The target is a hemerythrin-like domain-containing protein from Scalindua.

Target sequence: MYVPYIVHDRIRDNILEMIEWNEKYSVNVSEIDEEHKKLIEIINKVIVARQHNNDPEEVLEILREMTRYALNHFKTEETYMVKFGYPDYQSHKKEHHDFSNKTIEYCKSIDNGDYQITDDLLEYLQQWLVHHIQEIDKKYTNCFNKHGLE

Starting minibinder sequence: NKMSKKQRKRFEKRMNKLDKPLARQQYATGNFDGLETLMKFMQERAGVSDAETDRRTAALMERLLNGEITIDEMFDESQAIVQAARAAKAAAQ

Every structure here is computed, and every verdict on binding is a prediction from a modeled interface, not a measurement.

Q: What is the net effect on binding when the starting binder, our first reference, takes the mutations D19N, Q26M and D33E?

A: A large predicted loss. In the reference, binder D33 hydrogen-bonds to target H97, binder Q26 grazes target E78, T79 and K93, and binder D19 has no lasting contact. The variant cannot be placed reliably on the target, so its contacts cannot show which mutation matters. The reference stays.

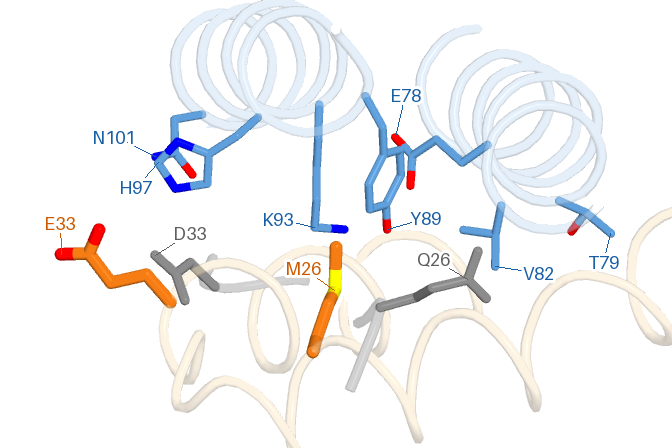
Q26M and D33E overlaid on the reference pose, with old side chains gray, new ones orange, and target E78, T79, K93 and H97 among the blue residues. Only one of the repeated predictions is pictured each time, with dashes for its possible hydrogen bonds; the text follows the consensus of the predictions, so the two can differ.

Q: Can you tell me whether the Q26I, G30V, F41L variant binds the target better or worse than the reference?

A: Far better, by prediction, and this variant becomes the reference. Where glutamine only grazed, binder I26 packs against target K75, E78 and T79 and makes a backbone hydrogen bond with K93. Isoleucine plausibly suits the carbon portions of these polar side chains. Binder G30's backbone bond to target H97 goes, with no steady replacement from V30. Binder L41 keeps target L60 but trades C107 and K108 for D111. The whole pose shifts, and no mutation can be credited alone.

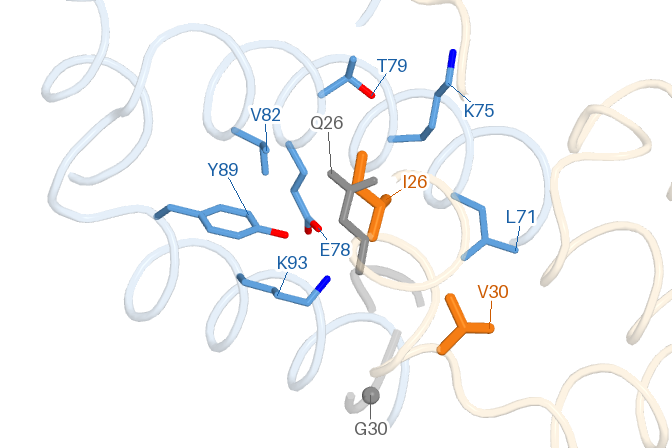
Q26I and G30V with target L71, K75, E78, T79 and K93.

Q: K17W, N31M and R45M: good idea or bad idea for binding?

A: Bad idea; predicted binding drops steeply, and no dependable pose emerges. In the reference, binder K17 has a backbone hydrogen bond with target K83, binder N31 hydrogen-bonds to target N101 and touches I104, and binder R45 pairs with target E57 while resting on L60. Methionine offers neither an amide nor a charge, so lost polar partnerships are a plausible cause.

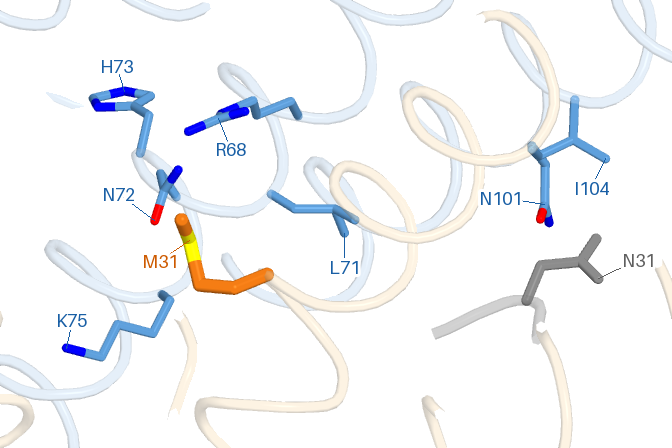
N31M overlaid on the reference pose, with target L71, N101 and I104.

Q: What is your best estimate: do T37L, L41F and F75W strengthen, weaken or preserve binding?

A: They weaken it greatly, by this estimate. In the reference, binder T37 has no steady partner, binder L41 meets target L60 and D111, and binder F75 lies against target R64 and R68. All three replacements add bulk, which might crowd the interface in combination, but the variant's placement is too uncertain to tell.

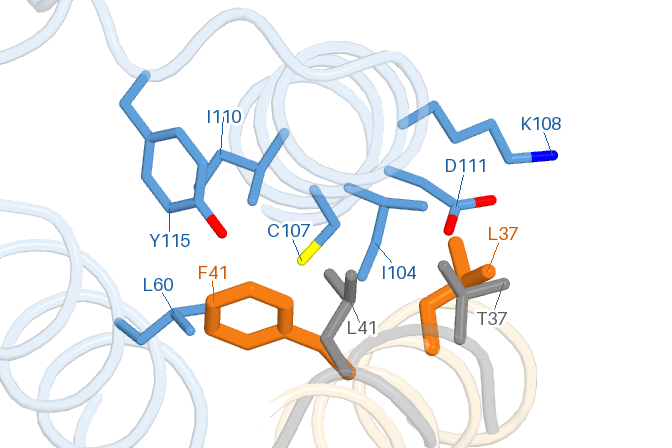
L41F and T37L overlaid on the reference pose, with target L60, C107, K108 and D111.

Q: Is the R8D, E12Y, I71E variant predicted to strengthen or weaken binding?

A: It is predicted to weaken it severely, leaving no trustworthy pose. Beforehand, binder R8 only brushes target S30 and E150, and binder E12 sits against the like-charged target E31. Binder I71 nestles against target L71, N72 and K75, so putting a carboxylate beside that leucine is a reasonable suspect, though it is not tested alone.

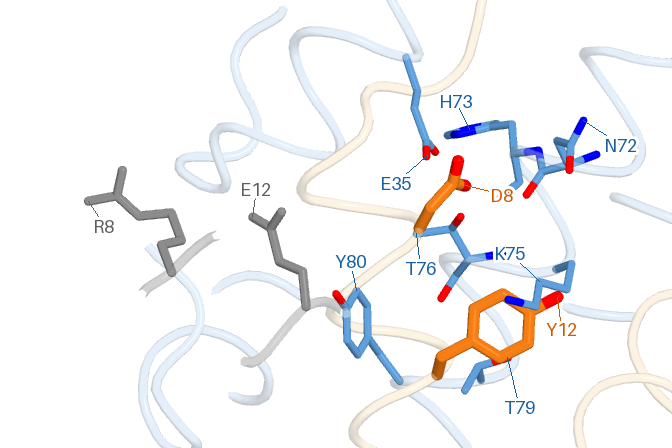
E12Y and R8D overlaid on the reference pose, with target E35, T76, T79 and Y80.

Q: What consequence do Q25L, T29S and L41F have for binding?

A: Modeled binding becomes much weaker, with no settled pose. In the reference, binder Q25 touches target V82 and has a backbone bond with K93, while binder T29 packs against target K93 and H97 and has a backbone bond with the latter. Serine lacks the methyl group that may support this packing. L41F again alters the contact with target L60 and D111. The starting design accommodates phenylalanine there, so any penalty would probably depend on the shifted pose.

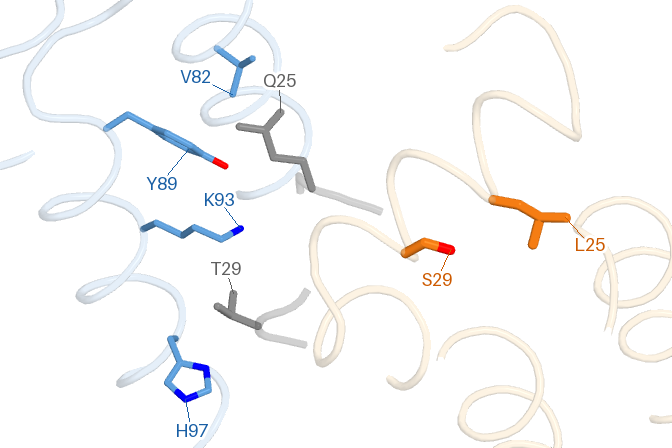
T29S and Q25L overlaid on the reference pose, with target V82, Y89, K93 and H97.

Q: What is the net effect on binding of giving the reference K2Q, L18Q and L38E?

A: A large net loss is predicted, and the variant has no reliable placement. In the reference, binder K2 touches target E150, binder L18 lies on target K75 and T79, and binder L38 on target C107. Both leucines become polar, and burying glutamate's charge at position 38 is likely to be especially costly.

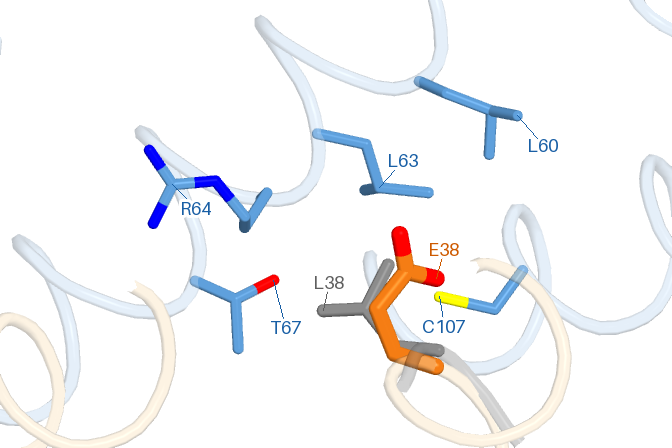
L38E overlaid on the reference pose, with target L60, L63, T67 and C107.

Q: Do F11L, R14E and T37L leave the binder binding the target better or worse than the reference?

A: Better, in the model, and all three carry forward into the new reference. Binder position 11 moves from target L149 to Y80 and K83. Binder R14 hardly reached target K83, whereas E14 packs against it and forms a salt bridge, as opposite charges can. Binder L37 reaches target C107, K108 and D111 where threonine had no steady contact. Binder E12 also leaves the like-charged target E31. Any of these changes may contribute.

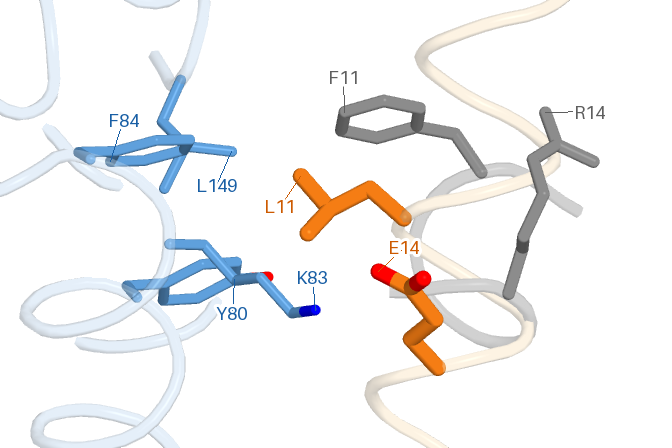
F11L and R14E, with the earlier binder overlaid on the variant's pose, beside target Y80, K83, F84 and L149.

Q: How about M3Q, I26N and V30W: good idea or bad idea?

A: Bad idea; computed affinity falls. Binder W30 extends valine's contact with target L71 to F74, K75 and E78, including a hydrogen bond to E78. However, binder N26 hydrogen-bonds to target K93 without isoleucine's packing on K75 and E78, and binder Q3 loses target G148. Binder L18 and Q25 lose packing too. The losses appear to outweigh what the large ring adds.

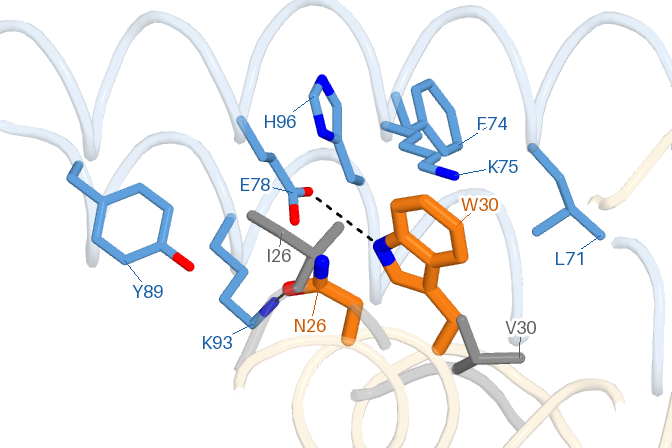
V30W and I26N with target L71, F74, K75, E78 and K93.

Q: Could you estimate whether Q25E, M42L and D50E strengthen, weaken or preserve binding?

A: They are expected to weaken it. Binder E25 keeps the backbone bond with target K93 but loses V82. Binder L42 touches target L60 and R64 just as methionine does, and binder position 50 has no steady contact either way. Farther off, binder E14 and M15 lose some contacts. Thinner packing around the binder's first two helices may explain the decline.

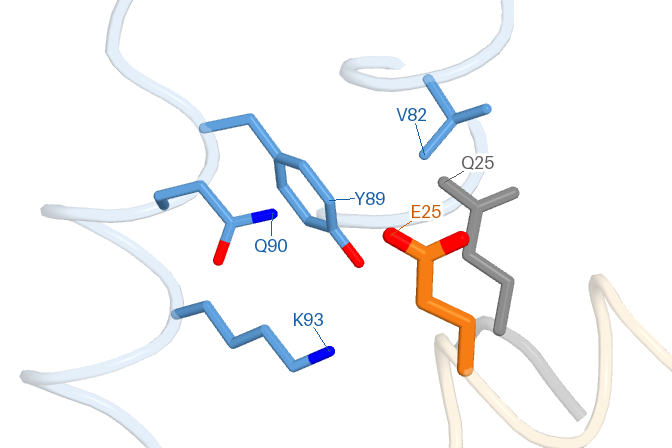
Q25E with target V82, Y89, Q90 and K93.

Q: Is the D33E, M42L, R86K variant predicted to strengthen or weaken binding?

A: Neither; predicted binding stays about the same, and the reference is kept. Binder position 33 has no steady contact with either acid, and R86K gives up only a glancing touch on target E57. Binder L42 again holds target L60 and R64, although binder L41 slips off L60. This suggests that D33E and M42L are tolerable here, and that M42L did not drive the previous loss.

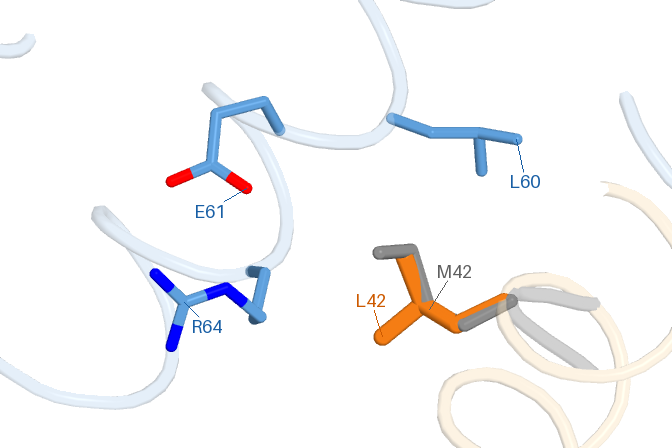
M42L with target L60, E61 and R64.

Q: What consequence do M15F, N31M and R45W have for binding to the target?

A: Predicted binding becomes far weaker, and no credible pose is found. In the reference, binder M15 fits against target T76, T79 and Y80, where a rigid ring may fit less easily. The other mutations remove the binder's side-chain partners for target N101 and E57. Both variants that change positions 31 and 45 together fare badly, but neither separates their roles.

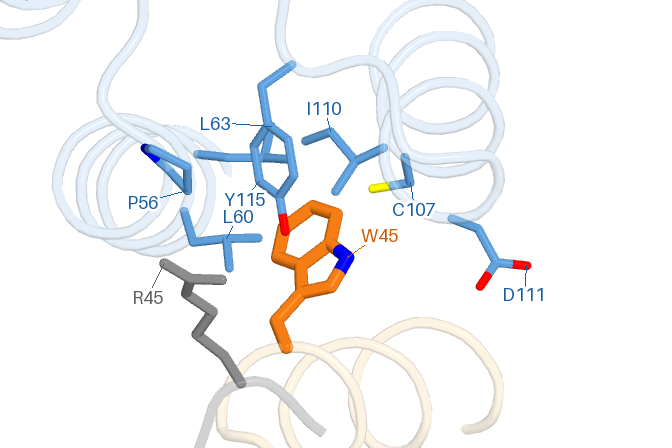
R45W overlaid on the reference pose, with target P56, L60, D111 and Y115.

Q: What is the net effect on binding when the reference acquires E14R, L22A and E44K?

A: A large net loss, as modeled. Binder R14 forfeits the salt bridge and packing with target K83, and binder A22 no longer reaches target V82. E44K removes a like-charge approach to target D111, but the lysine forms no steady pair. Binder M15 and L18 also lose contacts with target K75. Relieving one repulsion apparently cannot pay for loosening this whole region.

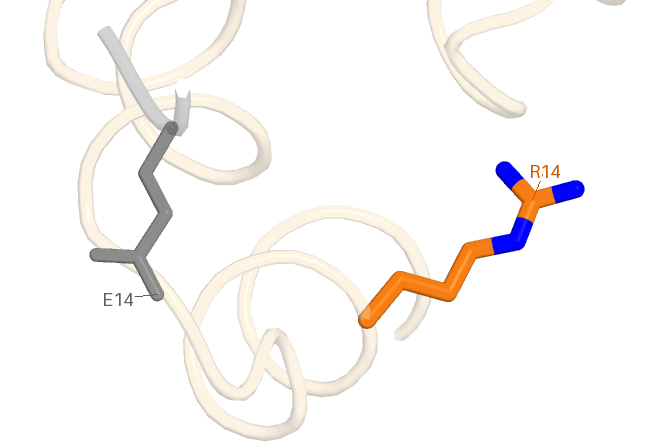
E14R, with the reference binder overlaid on the variant's pose and no target residue drawn.

Q: Can you tell me whether N1R, N31S and L38E leave the binder holding the target better or worse than the reference does?

A: Much worse, by prediction, with the pose unresolved. In the reference, binder N1 only skims target K146, H147 and G148. Serine may be too short to reproduce binder N31's contacts with target N101 and I104. Binder L38 sits among target L63, T67 and C107, a largely nonpolar site. A second loss involving L38E supports, without proving, the idea that charge is unwelcome there.

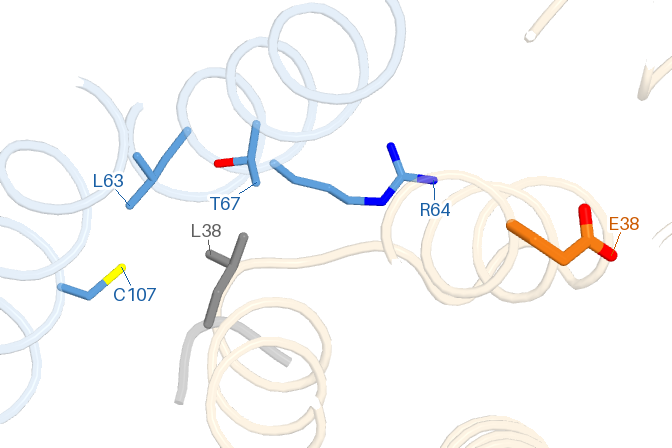
L38E overlaid on the reference pose, with target L63, R64, T67 and C107.

Q: I71Q, D72Q and F75W: good idea or bad idea for binding?

A: Bad idea; expected binding drops sharply, and the binder cannot be positioned with confidence. I71Q puts a polar group where isoleucine meets target L71, N72 and K75. Binder D72 hydrogen-bonds to target N72 and forms a salt bridge with R68, which neutral glutamine cannot do. F75W enlarges the ring against target R64, T67 and R68. Lost hydrophobic packing and charge pairing are plausible causes.

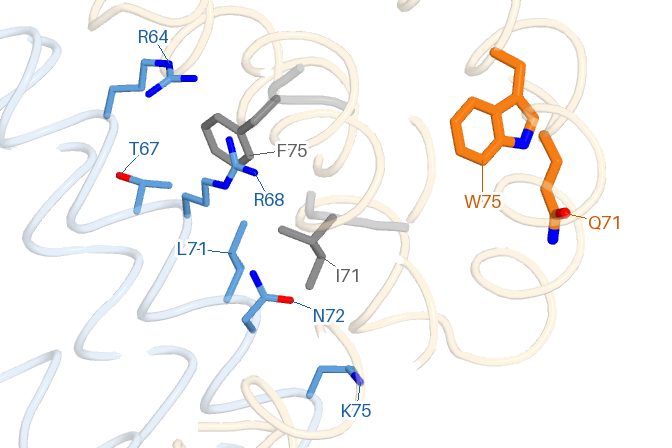
I71Q and F75W overlaid on the reference pose, with target R64, R68, L71 and N72.

Q: By your best estimate, do M42R, F75W and Q79D strengthen, weaken or preserve binding?

A: They roughly preserve it, by this estimate, so the reference stands. Binder R42 gains a salt bridge with target E61, but loses L60 and brings positive charge near R64. Binder D79 replaces a hydrogen bond to target R64 with salt bridges to R64 and R68. These effects may cancel. Binder W75 keeps phenylalanine's partners, which suggests that tryptophan alone does not explain the earlier losses involving it.

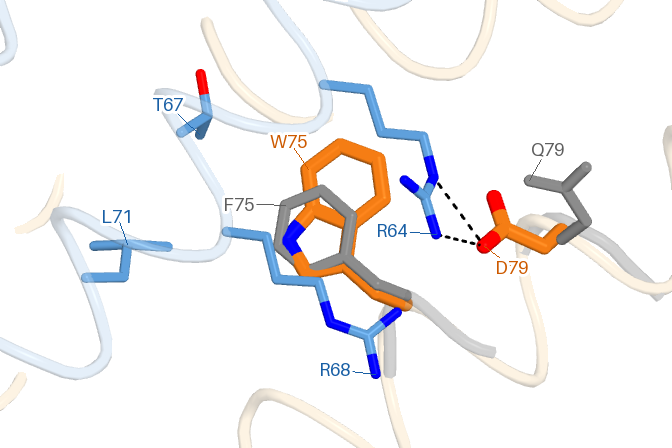
F75W and Q79D with target R64, T67, R68 and L71.

The best design overall carries F11L, R14E, Q26I, G30V, T37L and F41L. It has a confidently modeled interface and is predicted to bind far better than the start.

Final sequence: NKMSKKQRKRLEKEMNKLDKPLARQIYATVNFDGLELLMKLMQERAGVSDAETDRRTAALMERLLNGEITIDEMFDESQAIVQAARAAKAAAQ

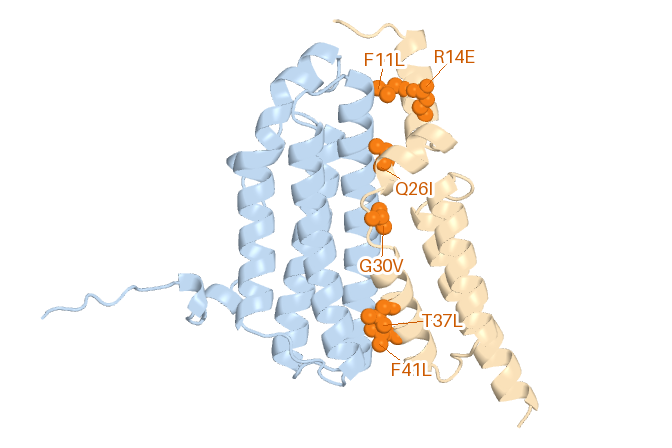
The whole final complex, with the target pale blue, the binder pale orange and the side chains that differ from the start as orange spheres.

The predictions favor medium-sized hydrophobic side chains along the target's helices, although no mutation was tested alone. Binder L11, M15, L22 and I26 cover the target stretch from K75 to K83. Binder L37, L38 and L41 gather around target C107, and binder V30 and I71 meet target L71. An aromatic ring at binder position 75 suits target R64, T67 and R68.

Around this packing, they favor matched polar partners: an acid at binder position 14 for target K83, asparagine at 31 for target N101, arginine at 45 for target E57, and acids at 72 and 76 for target R68. Binder position 42 appears more forgiving.

They disfavor variants that put polar or charged groups at binder positions 26, 38 or 71, trim the side chains at 22 or 29, or remove those polar partners. Extra bulk is not expected to help when established packing is lost along with it.